# A nanobody against a NIPSNAP domain-containing protein

The target is a NIPSNAP domain-containing protein from the PVC group.

Target sequence: MSRIVSIHEYELRPGVDPAEFERAVLRYWGEGRPHLPGLEDRWLLKGIKGHRCGRYAAVWIYRDRVSWEAVWGPPDRPVDRRGYPPEWIAWEEFIGQFLDRDPDRIVFSVYEVCR

Starting nanobody, numbered sequentially along the chain: QVQLVESGGGLVQAGGSLRLSCAASGNIFSISRMGWYRQTPGSQRELVATINSSGSNSAGNTNYVDSVKGRFTISGDNAKNTVYLQMSSLKPEDTAVYYCNLRGFLAHTGRAYDYWGQGTQVTVSS

The two are predicted to dock like this:
């Protein structure tokens, strides 16, 4: 079964200290939150080259498609906020204080590993 | 289904003030922008002001069309899923139907969706 990799590209609000953002995220995750079924790993990435240079992304790694769909719904019929896990809602409230949340600039992408 | 209900329009003398409200029900979006557009007969809807959703302990970013800067203020009340447009120093040129808009991004889809209210008339007499 193939792992699922979800990539959430972030844009920081003007005036947010990047080092503060990094520490806040890593502290939050260091407390084991959010807990999601089938989630195996999470990474905070900082771009070092290209159009994302100096910008952040979070990577969320799920065991398989079945586990991912059990939380988020199938790709063509995703759950909406009413069906989100409570820990994800808490995470969104936390991270949103650092982010420029523009529906036209937020990029969330989900990949299945080809192997 | 998302529904948007505008209120607060009406007739006002030039130089006066009005406060528009837009209450959203059934909002299913984790990331959204709400705002106001206006339209006169024979013209396309014109952006007036927008405000992005915010997380805890922060205010959302705002944007205004130049013709209203300094006169109109958009604000949000996350607890009520409501946005307000405080309109001051009104001019006859501000006469229009004002529409509330919600543009939502549904996480894990990569899609944005638009919703519109029915509109509220603002008439500014000279």
């Amino acid at each position: 079964m193939s792992r699922i990799v979800s990539i959430h590209e972030y844009e920081l609000r003007p005036g947010v200290d990047p080092a503060e953002f990094e520490r806040a995220v890593l502290r939050y995750w260091g407390e084991g939150r959010p807990h999601l079924p089938g989630l195996e790993d999470r990474w905070l990435l900082k771009g070092i080259k290209g159009h994302r240079c100096g910008r952040y992304a979070a990577v969320w790694i799920y065991r398989d498609r079945v586990s991912w769909e059990a939380v988020w719904g199938p790709p063509d019929r995703p759950v909406d906020r009413r069906g989100y896990p409570p820990e994800w809602i808490a995470w969104e409230e936390f991270i949103g204080q650092f982010l420029d949340r523009d529906p036209d600039r937020i990029v969330f992408s989900v990949y299945e590993v080809c192997r | 289904q998302v529904q948007l209900v505008e209120s607060g329009g009406g007739l006002v003398q030039a130089g006066g003030s009005l406060r528009l409200s837009c209450a959203a029900s059934g909002n299913i979006f984790s990331i959204s922008r709400m705002g106001w557009y206006r339209q006169t007969p024979g013209s396309q809807r014109e952006l007036v002001a927008t405000i992005n959703s915010s997380g805890s302990n922060s205010a959302g970013n705002t944007n205004y069309v130049d013709s209203v800067k300094g006169r109109f203020t958009i604000s949000g009340d996350n607890a009520k899923n409501t946005v307000y447009l405080q309109m001051s120093s009104l001019k006859p040129e501000d006469t229009a139907v004002y529409y509330c808009n919600l543009r939502g991004f549904l996480a894990h889809t990569g899609r944005a969706y638009d919703y519109w209210g029915q509109g509220t008339q603002v008439t500014v007499s000279s």

Every structure and binding outcome here comes from prediction, not from experiment.

## CDR1 and its neighbouring loops

The first mutant is I31F, in CDR1, where the isoleucine lies against target R101, P103, I106 and F108. It shows essentially unchanged predicted binding compared with the parent, meaning the best design so far. The phenylalanine keeps target R101 and I106 and reaches L99, but leaves P103 and F108. Binder N52 also loses target R101, and binder N61 its hydrogen bond to target D100. Gains and losses apparently cancel, and the starting design remains the parent.

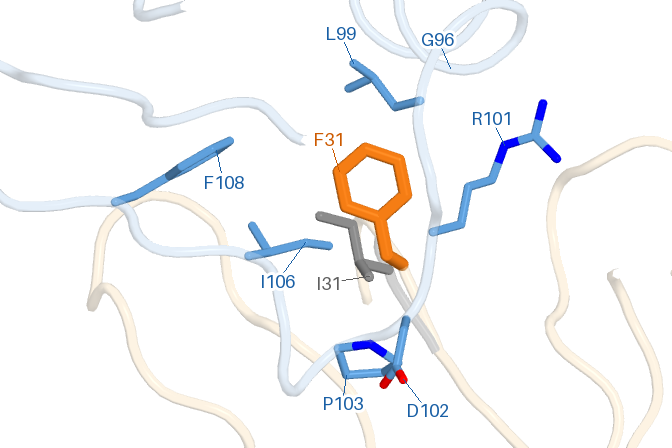
I31F near target L99, R101, I106 and F108, with the old side chain gray, the new one orange and target residues blue. Each close-up shows one of several predicted models, with close polar atoms joined by dashes; some don't hold up in repeat predictions, and the text doesn't count them.

The mutant S32A/S54G/G55S spans CDR1 and CDR2. Binder S32 grazes target R101 and P103, S54 has a backbone hydrogen bond to R101, and G55 skirts target E93, G96, Q97 and R101. Against the parent, this mutant likely loses on binding. It cannot be placed reliably on the target, and no single change can be blamed.

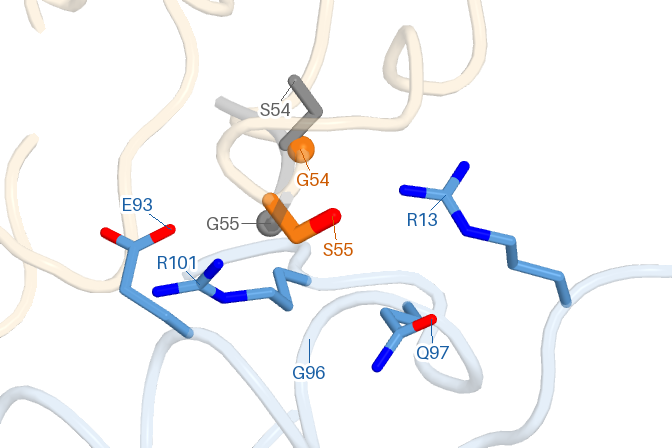
S54G and G55S near target E93, G96, Q97 and R101.

In CDR3, T109Y replaces a threonine that rests on P78 in a target loop. The predicted outcome is a decline in binding. No dependable complex emerges, but one possibility is that the large ring does not fit where the compact threonine sits.

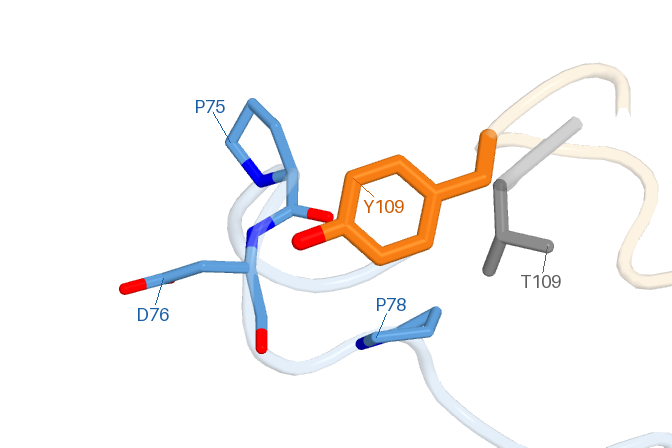
T109Y beside target P75, D76 and P78.

I31Q/R33Y/H108S alters three contacting residues. Binder I31 touches target R101, P103, I106 and F108; binder R33 forms salt bridges with target D102 and D104 and lies against P103; and binder H108, in CDR3, meets target W68 and W72. Relative to the parent, the mutant greatly weakens the modelled association, and its position on the target is uncertain. Giving up nonpolar packing and charge pairing together could explain this, though the shares cannot be separated.

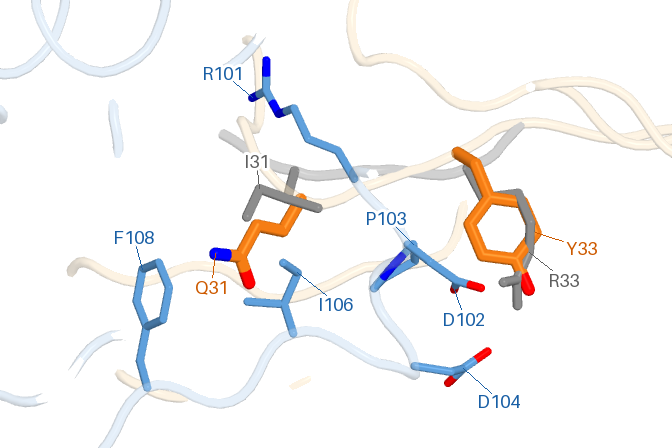
I31Q and R33Y, laid onto the parent's pose, near target R101, D102, P103, D104, I106 and F108.

A107S adds a hydroxyl to a CDR3 alanine that sits against F108, on a target strand. For predicted binding, the change is harmful. The model gives no trustworthy pose. A hydroxyl must shed water to be buried, so a nonpolar side chain may suit this aromatic neighbourhood better.

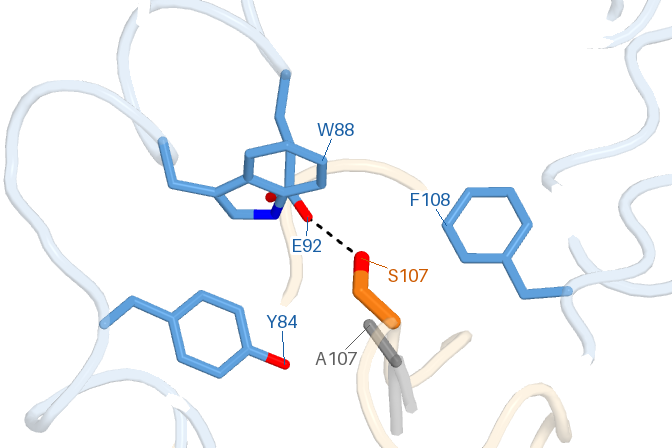
A107S among target Y84, W88, E92 and F108.

## CDR2 and the surface around target E93

G55R puts a long, charged side chain on the CDR2 glycine that passes lightly over target E93, G96, Q97 and R101. The mutant shows reduced predicted binding, with no well-defined complex. Although target E93 offers an opposite charge nearby, the loop may need the small size or backbone freedom of glycine, which would also fit the earlier mutant containing G55S.

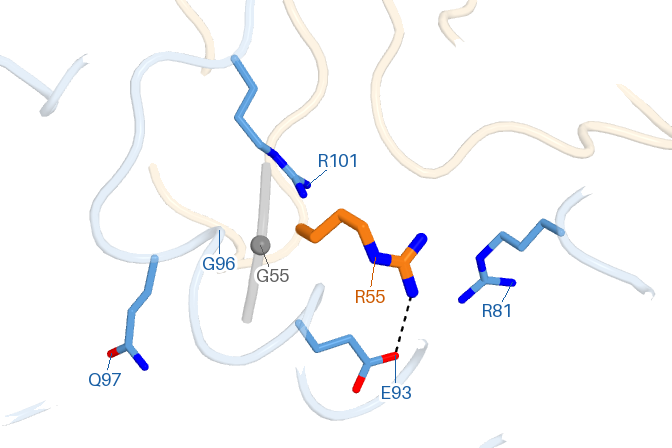
G55R near target E93, G96, Q97 and R101.

In S32G/N52F/S54G, binder S32 starts at the fringe of target R101 and P103, N52 lies against R101, and S54 has a backbone hydrogen bond to that same arginine. Against the parent, the mutant likely loses on binding by a wide margin. Its placement is unresolved. All three changes border target R101 and may disturb the fit around it, but none is tested alone.

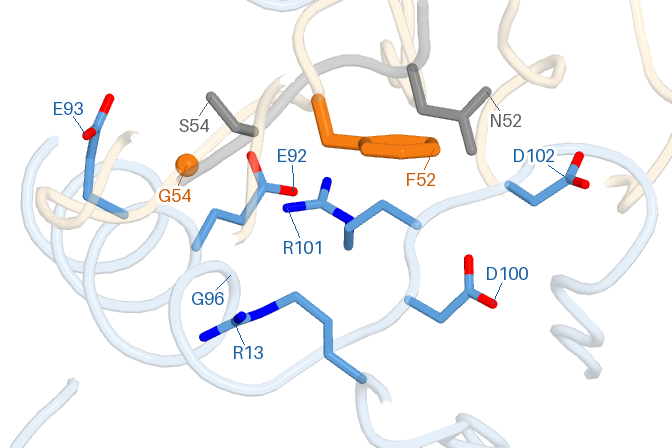
N52F and S54G near target D100, R101 and D102.

S56G removes the side chain from a CDR2 serine whose backbone hydrogen-bonds to the backbone of E93, in a target helix. The predicted outcome is an improvement in binding. The glycine keeps that bond and adds further backbone hydrogen bonding to E93, while binder framework residue N61 settles against target D100. Glycine can adopt backbone angles that serine disfavors, which probably lets the loop sit more closely on the helix. This mutant becomes the parent.

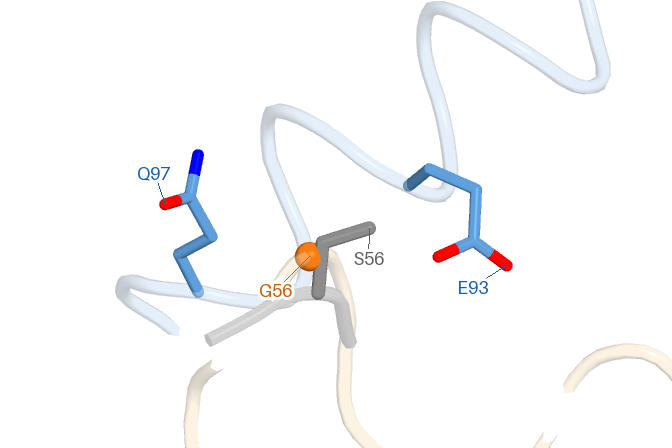
S56G beside target E93 and Q97.

S30L/G55D/A59L introduces two leucines and an acid. In the new parent, binder S30 touches target R81 and hydrogen-bonds to E92, G55 bonds backbone to backbone with target G96, and A59 has a backbone hydrogen bond to target R13. The changes sharply weaken the predicted association, leaving no credible pose. Leucine cannot replace the serine's hydroxyl, and aspartate would sit near acidic target E93. Either could contribute, as could the added bulk at binder position 59.

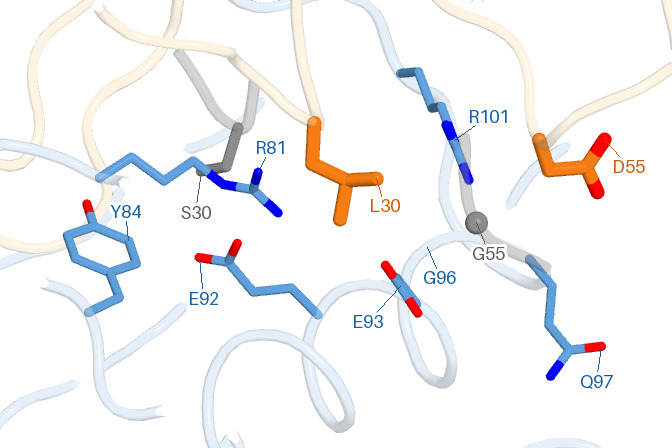
S30L and G55D near target R81, E92, E93 and G96.

N52I replaces the CDR2 asparagine that now hydrogen-bonds to target D100 and lies against R101. For predicted binding, this is very harmful. The isoleucine touches target R101 and D102 but cannot make the hydrogen bond. Binder I31 trades target F108 for P103, binder G55 loses its bond to target G96, and binder I28 and S30 rearrange their contacts. In this parent, the new packing apparently fails to repay what is lost.

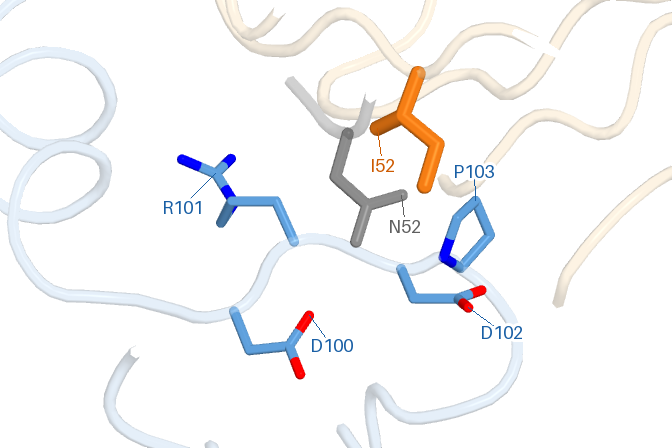
N52I beside target D100, R101 and D102.

## The patch from target R101 to F108

N52I/F105W/A107S combines changes in CDR2 and CDR3. Binder N52 contacts target D100 and R101, F105 rests on target P103 and I106, and A107 on target F108. The mutant shows greatly reduced predicted binding. In a shifted pose, the tryptophan meets target I106 and F108, and S107 hydrogen-bonds to target Y84, W88 and E92. I52 again touches target R101 and D102, and the losses at target D100 and G96 recur. New hydrogen bonds evidently do not guarantee a gain. Since N52I and A107S have each fared poorly alone, little can be concluded about the tryptophan.

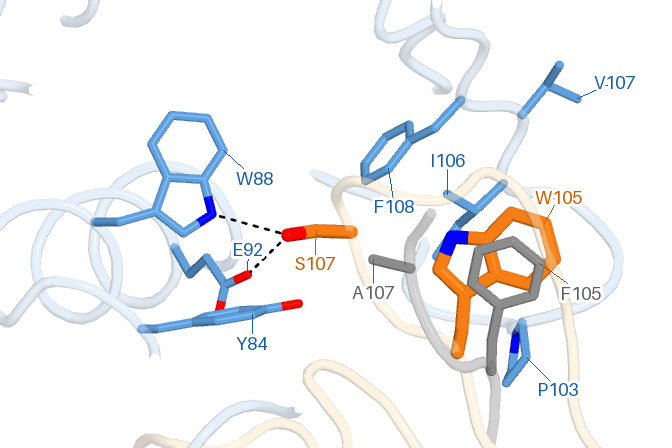
F105W and A107S among target Y84, W88, E92, P103, I106 and F108.

I31F/N52I/G104A changes all three CDRs. Binder I31 lies against target R101, I106 and F108, N52 bonds to target D100 and touches R101, and G104 only brushes target P103. Against the parent, the mutant likely wins on binding. The pose shifts, and F31 spreads across target E92, G96, L99, R101 and I106. I52 touches target R101 and D102, while A104 stays marginal to P103. Binder I28 and F29 engage target R81, though binder S30 loses its hydrogen bond to target E92.

The combination becomes the parent, even though I31F alone was neutral in the starting design and N52I alone was costly. The two may fit better together, or alanine may stiffen CDR3 in a useful shape, but no mutant distinguishes these explanations.

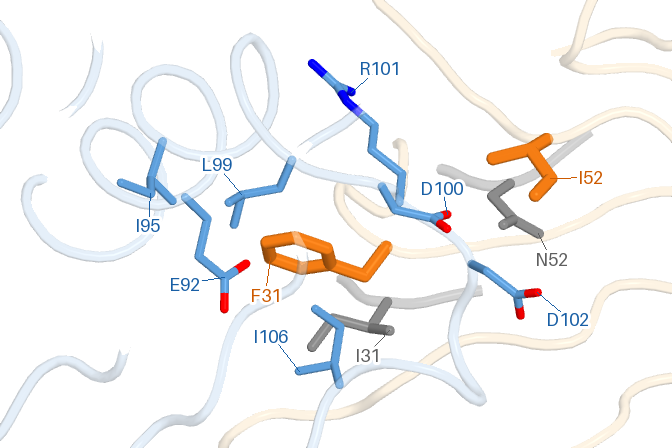
I31F and N52I near target E92, L99, R101, D102 and I106.

R33K/R103G/F105L alters the residues gathered around target P103. Binder R33 forms salt bridges with target D102 and D104, binder R103 pairs with D104, and both touch the proline. Binder F105 covers target P103, I106 and F108. The predicted outcome is a steep decline in binding. K33 keeps the salt bridges and L105 keeps the same partners, but G103 loses the charge pair and most of the contact with the proline. That is the most visible loss, although the smaller leucine, the lysine or altered contacts elsewhere may also matter.

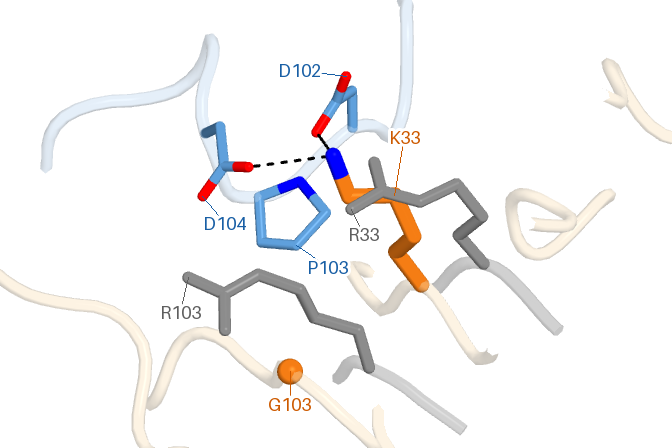
R33K and R103G facing target D102, P103 and D104.

R33Y, now made alone, replaces the CDR1 arginine that bridges target D102 and D104 and leans on P103. Relative to the parent, it greatly weakens the modelled association. Tyrosine retains the proline contact but forms no salt bridge, and no other contact changes. This strongly suggests that the acidic pair needs a positive partner, and it may partly explain the earlier result for I31Q/R33Y/H108S.

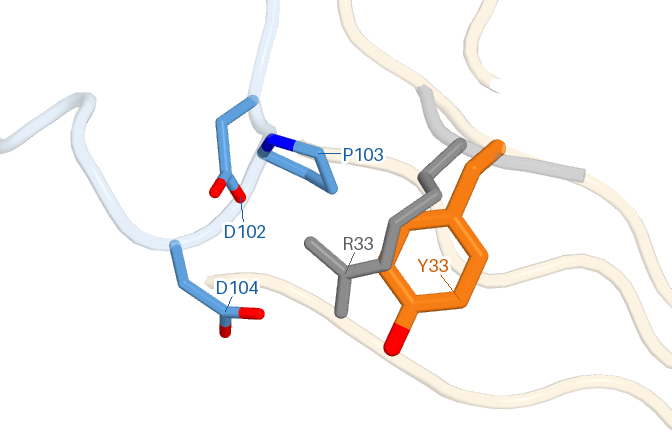
R33Y facing target D102, P103 and D104.

A107F enlarges the CDR3 alanine, which in this parent touches target Y84 and F108 and has a backbone hydrogen bond to Y84. For predicted binding, the change is largely inconsequential. The ring reaches target H8, W88 and E92 and the backbone bond survives, but the packing against Y84 and F108 goes, and binder F31 loses target E92. The site seems to accept nonpolar bulk without rewarding it, and the parent is retained.

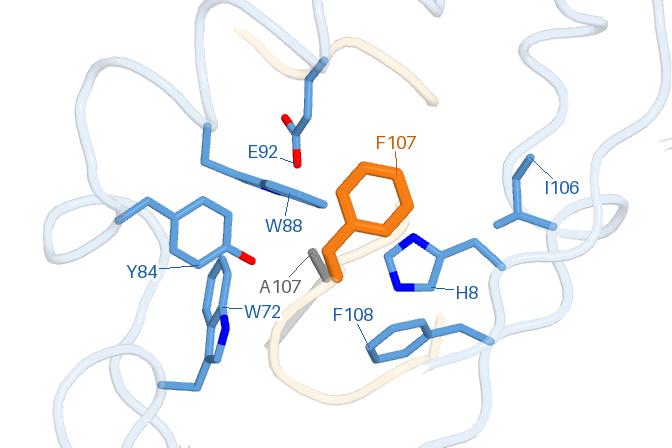
A107F among target H8, Y84, W88, E92 and F108.

F105W, on its own, enlarges the CDR3 ring that covers target P103, I106 and F108. The mutant shows improved predicted binding and becomes the parent. Tryptophan keeps the same partners, and its broader face probably covers this nonpolar patch more fully. The pose also shifts: binder S30 regains its hydrogen bond to target E92, and binder I28 returns to target D80 and R82 as I28 and F29 release R81. Some of the gain may come from this resettling.

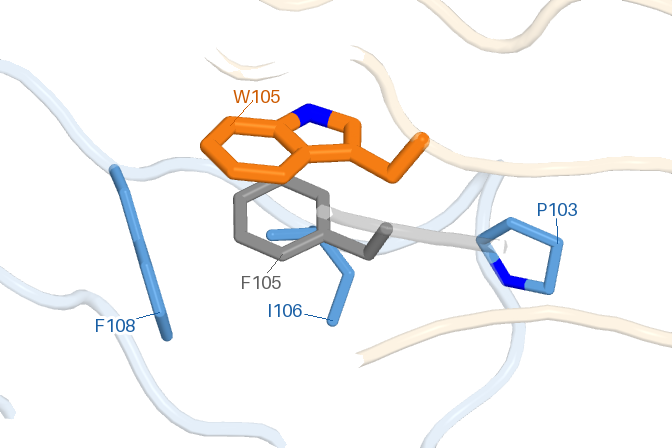
F105W against target P103, I106 and F108.

## The whole interface

The best design carries I31F/N52I/S56G/G104A/F105W. It is predicted to bind far better than the starting nanobody, and its interface is modelled with confidence.

Final sequence: QVQLVESGGGLVQAGGSLRLSCAASGNIFSFSRMGWYRQTPGSQRELVATIISSGGNSAGNTNYVDSVKGRFTISGDNAKNTVYLQMSSLKPEDTAVYYCNLRAWLAHTGRAYDYWGQGTQVTVSS

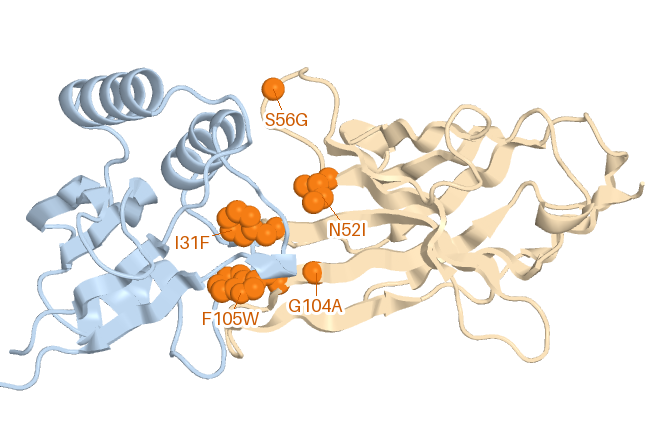
The final complex, with the target pale blue, the binder pale orange and side chains that differ from the start as orange spheres.

The predictions favor a binder that meets target R101 to F108 with both charge and nonpolar surface. Positive side chains should face target D102 and D104: the evidence is clearest for arginine at binder position 33, and suggestive for binder R103. Target P103, I106 and F108 favor a broad aromatic residue at binder position 105, with tryptophan preferred. Binder F31 and I52 flank target R101, but are supported only as a set with A104.

Around this core, the predictions favor glycine at binder positions 55 and 56 and a nonpolar residue at 107. In the final model, binder S30 hydrogen-bonds to target E92, binder I28 rests on target D80 and R82, and binder A107 and H108 lie against target P78. The changes to avoid are removing the charge at binder position 33, adding a side chain at 55, placing serine at 107 or tyrosine at 109, and introducing N52I without its accompanying changes.